# A nanobody against a DUF4469 domain-containing protein

A lone arginine stands among the phenylalanines, aliphatic side chains and polar residues of a site built mostly from β-strands. The site belongs to a DUF4469 domain-containing protein from the Patescibacteria group, and the binder is a nanobody (VHH).

Target sequence: MSDLKLEFLTLCDFAMTSSEGKLSVIGMFDRMFITQTPAKFLRFFIVAIISGKPDSEVKITYSVQSPVKKETLNPKEVNVKIGSGGRANLIVDVANFPLPETGEYKLFILANGKSLGSNSFFVSKTSTPSNKKTVN

Starting binder: QVQLVESGGGLVQAGGSLRLSCTASGRTDEISRNAWFRQAPGKEREFLATVDRSTGYTYYMDSVKGRFTISRDKGKNTVYLQMDSLKPEDTAVYYCTAMLKNTDGKAYWGQGTQVTVSS

Co-folded model of the target and the binder:
């Protein structure tokens, strides 16, 4: 059965797929630190692994909501082809991402208009940078 | 297709410097990001550094931060890796990569250039 399923969803510093099809996910995180609001996160990646019917095409929508339920990454739509092994990698390169407030942000993944899943990341205020991601 | 050719590798004494070059051809206007990896004999391939084409944003792994500098020359479609304070453990084949503007994350790879750091 090739029902669509969200197998993996994360934020990271960098991601790519090798010529052999191996996925590299570097610097996974679920928390951003900012010194002031509003801020921008200069660069990061969203990585998802979706399983489904081999060789099918799926319309994937991804979006992010702020703690006050406003979209901070307008919904984006992409056609994704499920591989012969029943999986697909979705790697989204995000730049200049707005962070209007601290709190819990939610990243949503929809397939063909239907929710596959979501994940949360958290934006906290700090006076000094840490080894976590810090943005302005 | 994108073709990548590395050059500038060789033998260098510990503490020395080398500058690697990676020249791209084909679909070069679609490249969004470049990166350098290395692979020592018997070890897994290691990510080193990346540079964003549009913003110039760079990211370095801790093992090379402060010693290696990634940069690019937009006019020549060339990416550089300046390697300073080289150590014997930096001995490896160095690969450059290019990623295109899209969501699949597929990268194109060069053939690699050997760097050997003698003690």
């Amino acid at each position: 059965m090739s029902d669509l399923k969200l197998e993996f969803l994360t934020l990271c510093d960098f991601a790519m797929t090798s010529s052999e099809g191996k996925l590299s996910v570097i610097g996974m995180f679920d928390r951003m630190f900012i010194t002031q609001t509003p801020a921008k996160f200069l660069r990061f990646f969203i990585v998802a692994i979706i399983s489904g019917k081999p060789d099918s095409e799926v319309k994937i929508t991804y979006s992010v909501q702020s703690p006050v339920k406003k979209e901070t990454l307008n919904p984006k739509e992409v056609n994704v082809k499920i591989g012969s092994g029943g999986r697909a990698n979705l790697i989204v390169d995000v730049a200049n991402f707005p962070l209007p407030e601290t709190g819990e942000y939610k990243l949503f993944i929809l397939a063909n208009g239907k929710s596959l899943g979501s994940n949360s990341f958290f934006v906290s205020k700090t006076s000094t940078p840490s080894n976590k991601k810090t943005v302005n | 297709q994108v073709q990548l050719v590395e050059s500038g590798g060789g033998l260098v004494q510990a503490g020395g410097s080398l500058r690697l070059s990676c020249t791209a051809s084909g679909r070069t206007d679609e490249i969004s990001r470049n990166a350098w990896f290395r692979q020592a004999p018997g070890k897994e391939r290691e990510f080193l550094a990346t540079v964003d084409r549009s913003t110039g944003y760079t990211y370095y792994m801790d093992s090379v931060k402060g010693r290696f500098t990634i940069s690019r020359d937009k006019g020549k479609n060339t990416v550089y890796l300046q390697m300073d304070s080289l150590k014997p453990e930096d001995t490896a084949v160095y690969y450059c990569t290019a990623m295109l503007k899209n969501t699949d994350g597929k990268a194109y790879w060069g053939q690699g250039t050997q760097v050997t750091v003698s003690s």

Every structure and every change in binding described here is computed, not measured. Residues are numbered sequentially along each chain, without an antibody scheme, and each variant is compared with the best design so far, the current lead.

(1) Thr55Asp puts a negative charge in CDR2. The threonine's partners are unknown, since the starting binder cannot be placed reliably on the target. Adding Thr55Asp should make binding tighter. The aspartate forms a salt bridge with target Arg43, which probably helps to anchor the loop. This variant becomes the current lead.

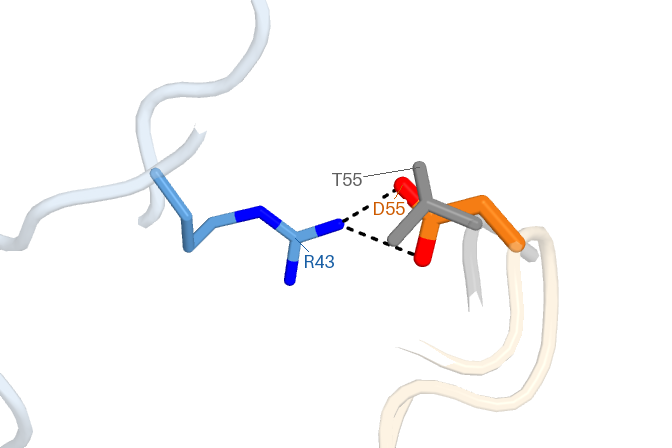
Thr55Asp beside target Arg43, with the old side chain in gray, the new one in orange and the target in blue. Dashes in these pictures mark polar contacts in a single prediction; the text follows the consensus of the predictions, so the two can differ.

(2) Gly105Phe adds an aromatic ring in CDR3, where the glycine makes a main-chain hydrogen bond with target Thr17. For Gly105Phe, predicted binding is about steady. The phenylalanine keeps that bond and lies against target Phe45, Ile91 and Asp93, but binder Met61 loses contact with target Ile26. Gain and loss may cancel, and the lead is unchanged.

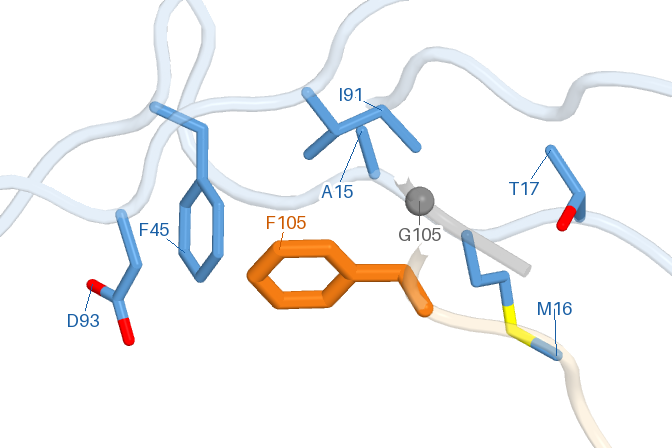
Gly105Phe with target Thr17, Phe45, Ile91 and Asp93.

(3) Asn34Met and Gly105Met come together. Binder Asn34, in CDR1, has no lasting target contact, while Gly105 has its bond to target Thr17. When introduced into this binder, the pair is predicted to improve binding. Met105 keeps the bond and rests on target Phe45 and Ile91; Met34 finds no steady partner. A flexible chain may suit this hydrophobic patch better than a rigid ring, although neither substitution can be credited alone. Binder Asp104 also engages target Thr17 and Asn89, while binder Ala35 leaves target Phe14. Both substitutions are carried forward.

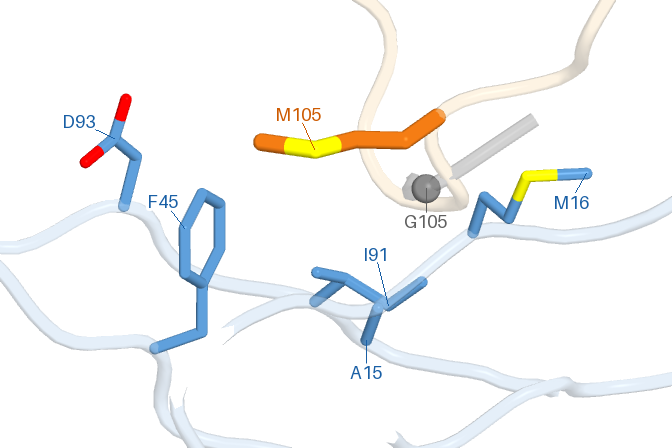
Gly105Met with target Ala15, Met16, Phe45, Ile91 and Asp93.

(4) Thr103Ile and Ala107Tyr enlarge two CDR3 residues whose main chains bond to target Ile91 and Thr17, respectively. Carrying both, the nanobody is expected to bind more weakly than the current lead. Ile103 keeps its bond and meets target Val78, Val80 and Leu90. Tyr107 lies along target Met16, Thr17 and Ser18 but gives up its main-chain bond, and binder Trp109 and Asp104 lose their packing against target Met16 and Thr17, respectively. Added bulk may unseat the loop, though the two effects cannot be separated. Neither substitution is kept.

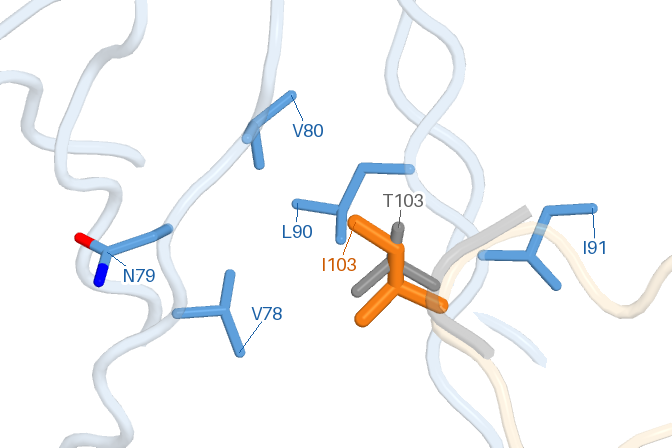
Thr103Ile with target Val78, Val80, Leu90 and Ile91.

(5) Asp52Arg reverses the charge of a CDR2 residue that rests against target Arg43 in a salt bridge, close to the like charge of target Asp93. The prediction for Asp52Arg is a far worse binder. No reliable complex emerges. Losing the bridge and setting a cation beside target Arg43 probably outweighs any attraction to target Asp93. The aspartate stays.

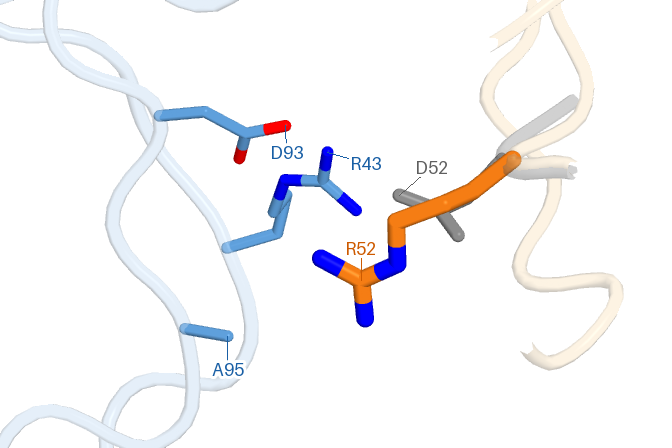
Asp52Arg with target Arg43, Asp93 and Ala95.

(6) Met99Val shortens a CDR3 side chain that touches target Phe14 and Met16. Adding Met99Val is expected to make binding tighter. The valine touches only Met16, and binder Asp52 loses its packing against target Arg43 while keeping the salt bridge. These contacts do not explain the gain; perhaps a compact residue steadies the base of the loop. Val99 joins the current lead.

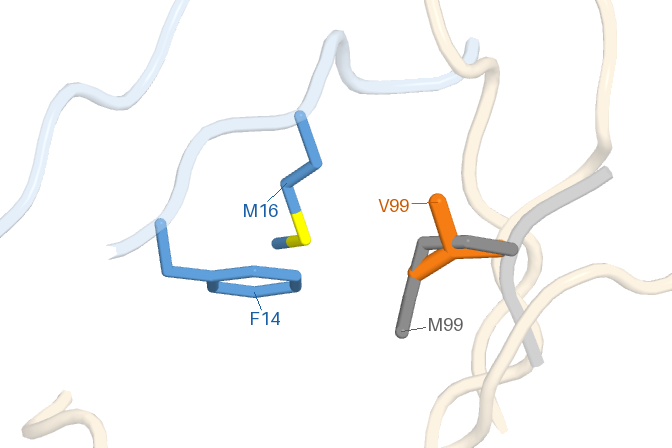
Met99Val with target Phe14 and Met16.

(7) Asp52Glu lengthens by one methylene an acid that pairs with target Arg43 near target Asp93. For Asp52Glu, computed binding is lower. The glutamate retains the bridge, leans against the arginine and remains near the like charge. Charge alone therefore seems insufficient, and the shorter aspartate may position its carboxylate with less strain. The lead keeps Asp52.

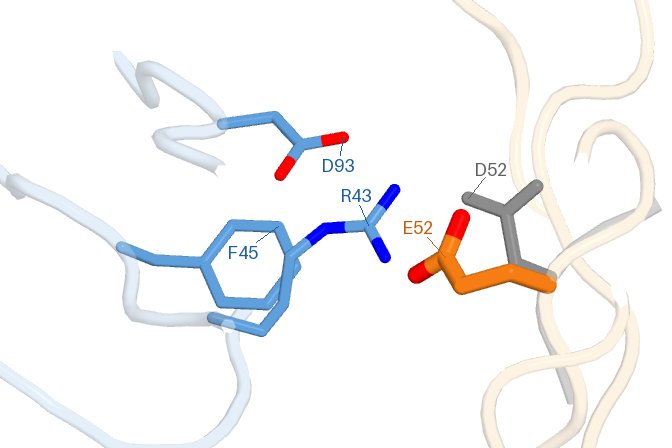
Asp52Glu with target Arg43, Phe45 and Asp93.

(8) Asp55Ile replaces the other CDR2 acid bridging to target Arg43 with a hydrocarbon. When introduced into this binder, Asp55Ile greatly impairs predicted binding. The isoleucine only grazes the arginine. Binder Tyr57 gains contact with target Leu42, and binder Met105 loses a contact it has by now made with target Asp93. The missing salt bridge is the likeliest cause, and Asp55 is retained.

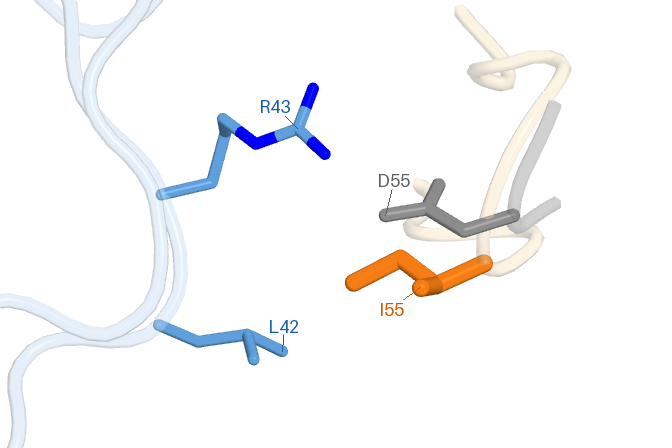
Asp55Ile with target Leu42 and Arg43.

(9) Ala107Val alters a residue that now touches target Met16 as well as bonding to the backbone of target Thr17. Carrying Ala107Val, the nanobody is predicted to be a far weaker binder than the current lead. Its position on the target becomes uncertain. As the Tyr107 variant also suggests, there may be little room for more than a methyl group where the backbones meet. Alanine remains.

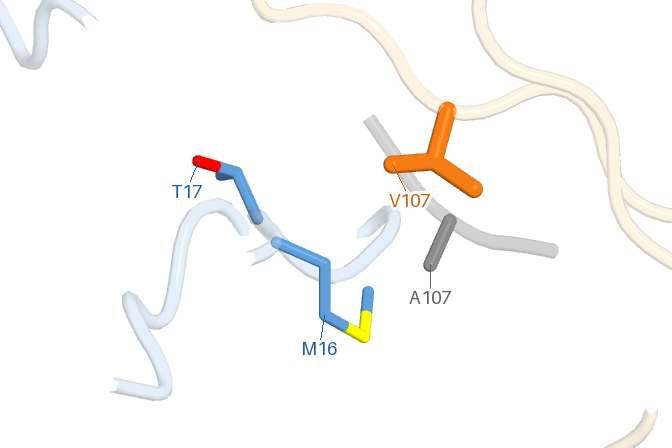
Ala107Val with target Met16 and Thr17.

(10) Asp104Pro changes a CDR3 residue that hydrogen-bonds through its backbone to target Thr17 and lies against both Thr17 and Asn89. Asp104Pro is modelled as a far worse binder, with no dependable bound arrangement. Proline lacks an amide hydrogen and restricts the main chain, and either property could disrupt pairing with the target strand. The substitution is set aside.

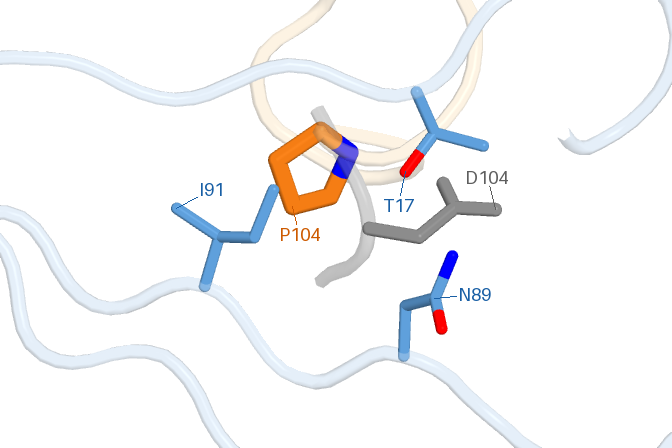
Asp104Pro, laid onto the earlier design's pose, with target Thr17, Asn89 and Ile91.

(11) Thr103Ser and Met105Leu are made together. Binder Thr103 bonds to the backbone of target Ile91; binder Met105 bonds to that of target Thr17 and touches target Phe45, Ile91 and Asp93. Adding the pair should make binding much weaker. The modelled complex is too uncertain to show new contacts. Serine lacks the β-branch that favors an extended backbone, and leucine is less pliable than methionine, so either or both could be responsible. Neither is kept.

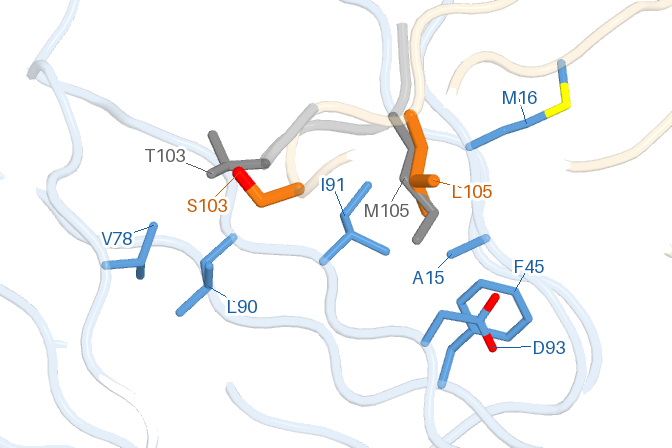
Thr103Ser and Met105Leu with target Phe45, Val78, Ile91 and Asp93.

(12) Asp55Glu extends a side chain that forms a salt bridge with target Arg43, preserving its charge. For Asp55Glu, predicted binding is lower. The glutamate holds no lasting target contact, and binder Met105 parts from target Asp93. Taken with the threonine and isoleucine, this suggests that the position needs both the charge and the length of aspartate. The lead is unchanged.

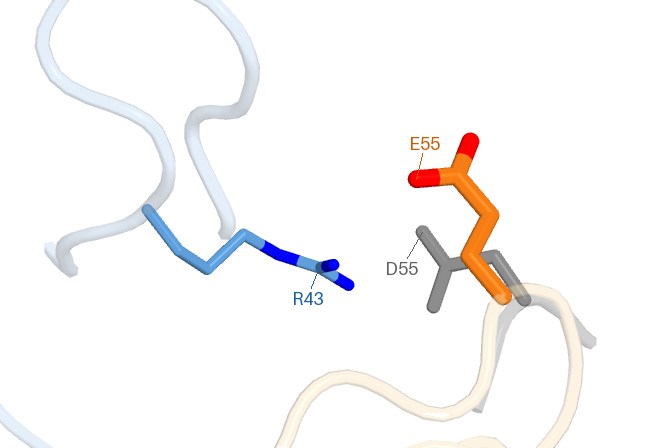
Asp55Glu with target Arg43.

(13) Arg33Trp replaces a CDR1 arginine that touches target Phe14 and Phe45, forms a salt bridge with target Asp93 and sits near the like charge of target Arg43. When introduced into this binder, Arg33Trp improves predicted binding. The tryptophan lies against all of these residues and hydrogen-bonds to Asp93, which binder Met105 no longer touches. The indole probably repays the lost bridge by removing repulsion and covering the aromatic patch, while still offering the acid a donor. This variant becomes the current lead.

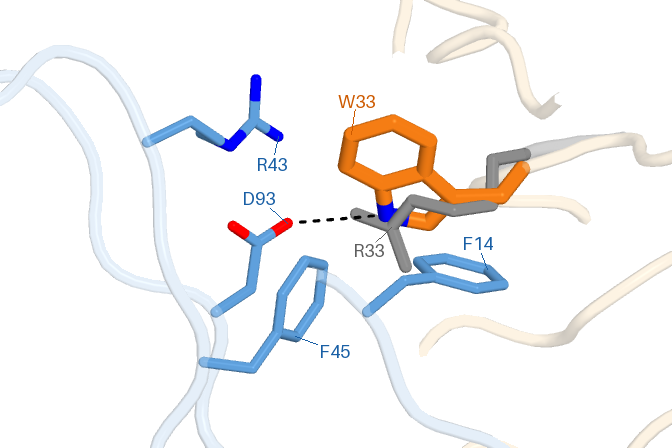
Arg33Trp with target Phe14, Arg43, Phe45 and Asp93.

(14) Ala107Arg puts a long, charged chain where alanine touches target Met16 and bonds to target Thr17. Carrying Ala107Arg, the nanobody is expected to be a weaker binder than the current lead. The arginine preserves both interactions and reaches target Ser18. However, binder Trp109 loses target Met16, which binder Phe47 now meets, and binder Thr103 loses target Val78. Bulk here again seems to disturb the surrounding packing, and alanine is kept.

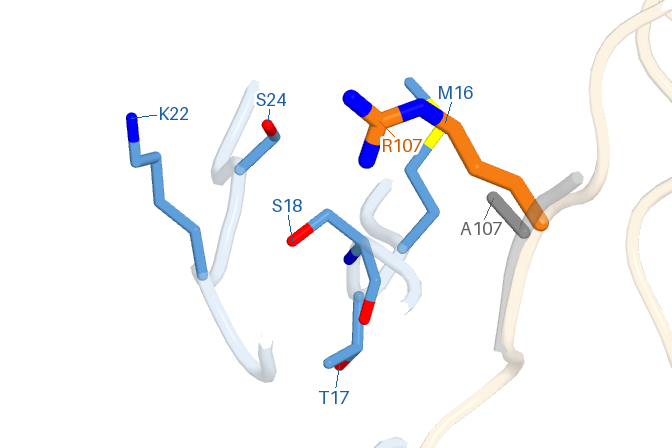
Ala107Arg with target Met16, Thr17 and Ser18.

(15) Lys106His changes a CDR3 residue that only brushes target Thr17, Ser18 and Ser19. Lys106His is predicted to be a roughly neutral change. The histidine settles against target Ser19, a loop contact probably too peripheral to matter much. The lead retains lysine.

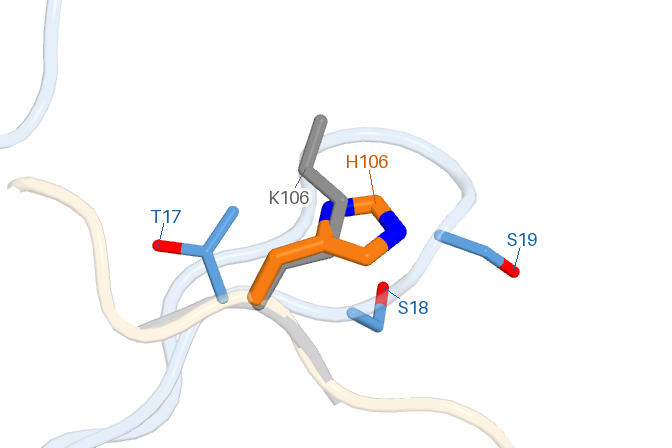
Lys106His with target Thr17, Ser18 and Ser19.

The best design overall is variant 13, which carries Arg33Trp, Asn34Met, Thr55Asp, Met99Val and Gly105Met. It is predicted to bind far better than the starting nanobody, and its interface is modelled with confidence.

Final binder: QVQLVESGGGLVQAGGSLRLSCTASGRTDEISWMAWFRQAPGKEREFLATVDRSDGYTYYMDSVKGRFTISRDKGKNTVYLQMDSLKPEDTAVYYCTAVLKNTDMKAYWGQGTQVTVSS

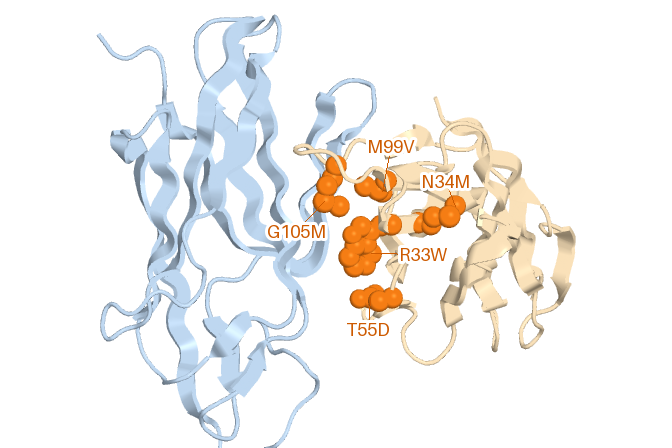
The whole final complex, with the target in pale blue, the binder in pale orange and the side chains that differ from the start as orange spheres.

Against this target, the predictions favor short acids at binder positions 52 and 55, both paired with target Arg43. Beside them, they prefer tryptophan to arginine at position 33, where it covers target Phe14 and Phe45 and hydrogen-bonds to target Asp93. Binder Phe37, Val99, Ala107 and Trp109 give target Met16 hydrophobic surroundings, while binder Phe47 and Tyr59 extend the interface over target Ile26.

They also favor a CDR3 that binds through its main chain, with Thr103 paired to target Ile91, and Asp104, Met105 and Ala107 to target Thr17. Binder Met105 additionally covers target Phe45 and Ile91, though its predicted benefit is seen only together with Met34. The changes to avoid are a positive charge at position 52, a hydrocarbon at 55, a longer acid at either, proline at 104, side chains bulkier than alanine at 107, and serine at 103 combined with leucine at 105. In these models, extra contact is of little value when it comes at the expense of the salt bridges, the backbone pairing or the packing around them.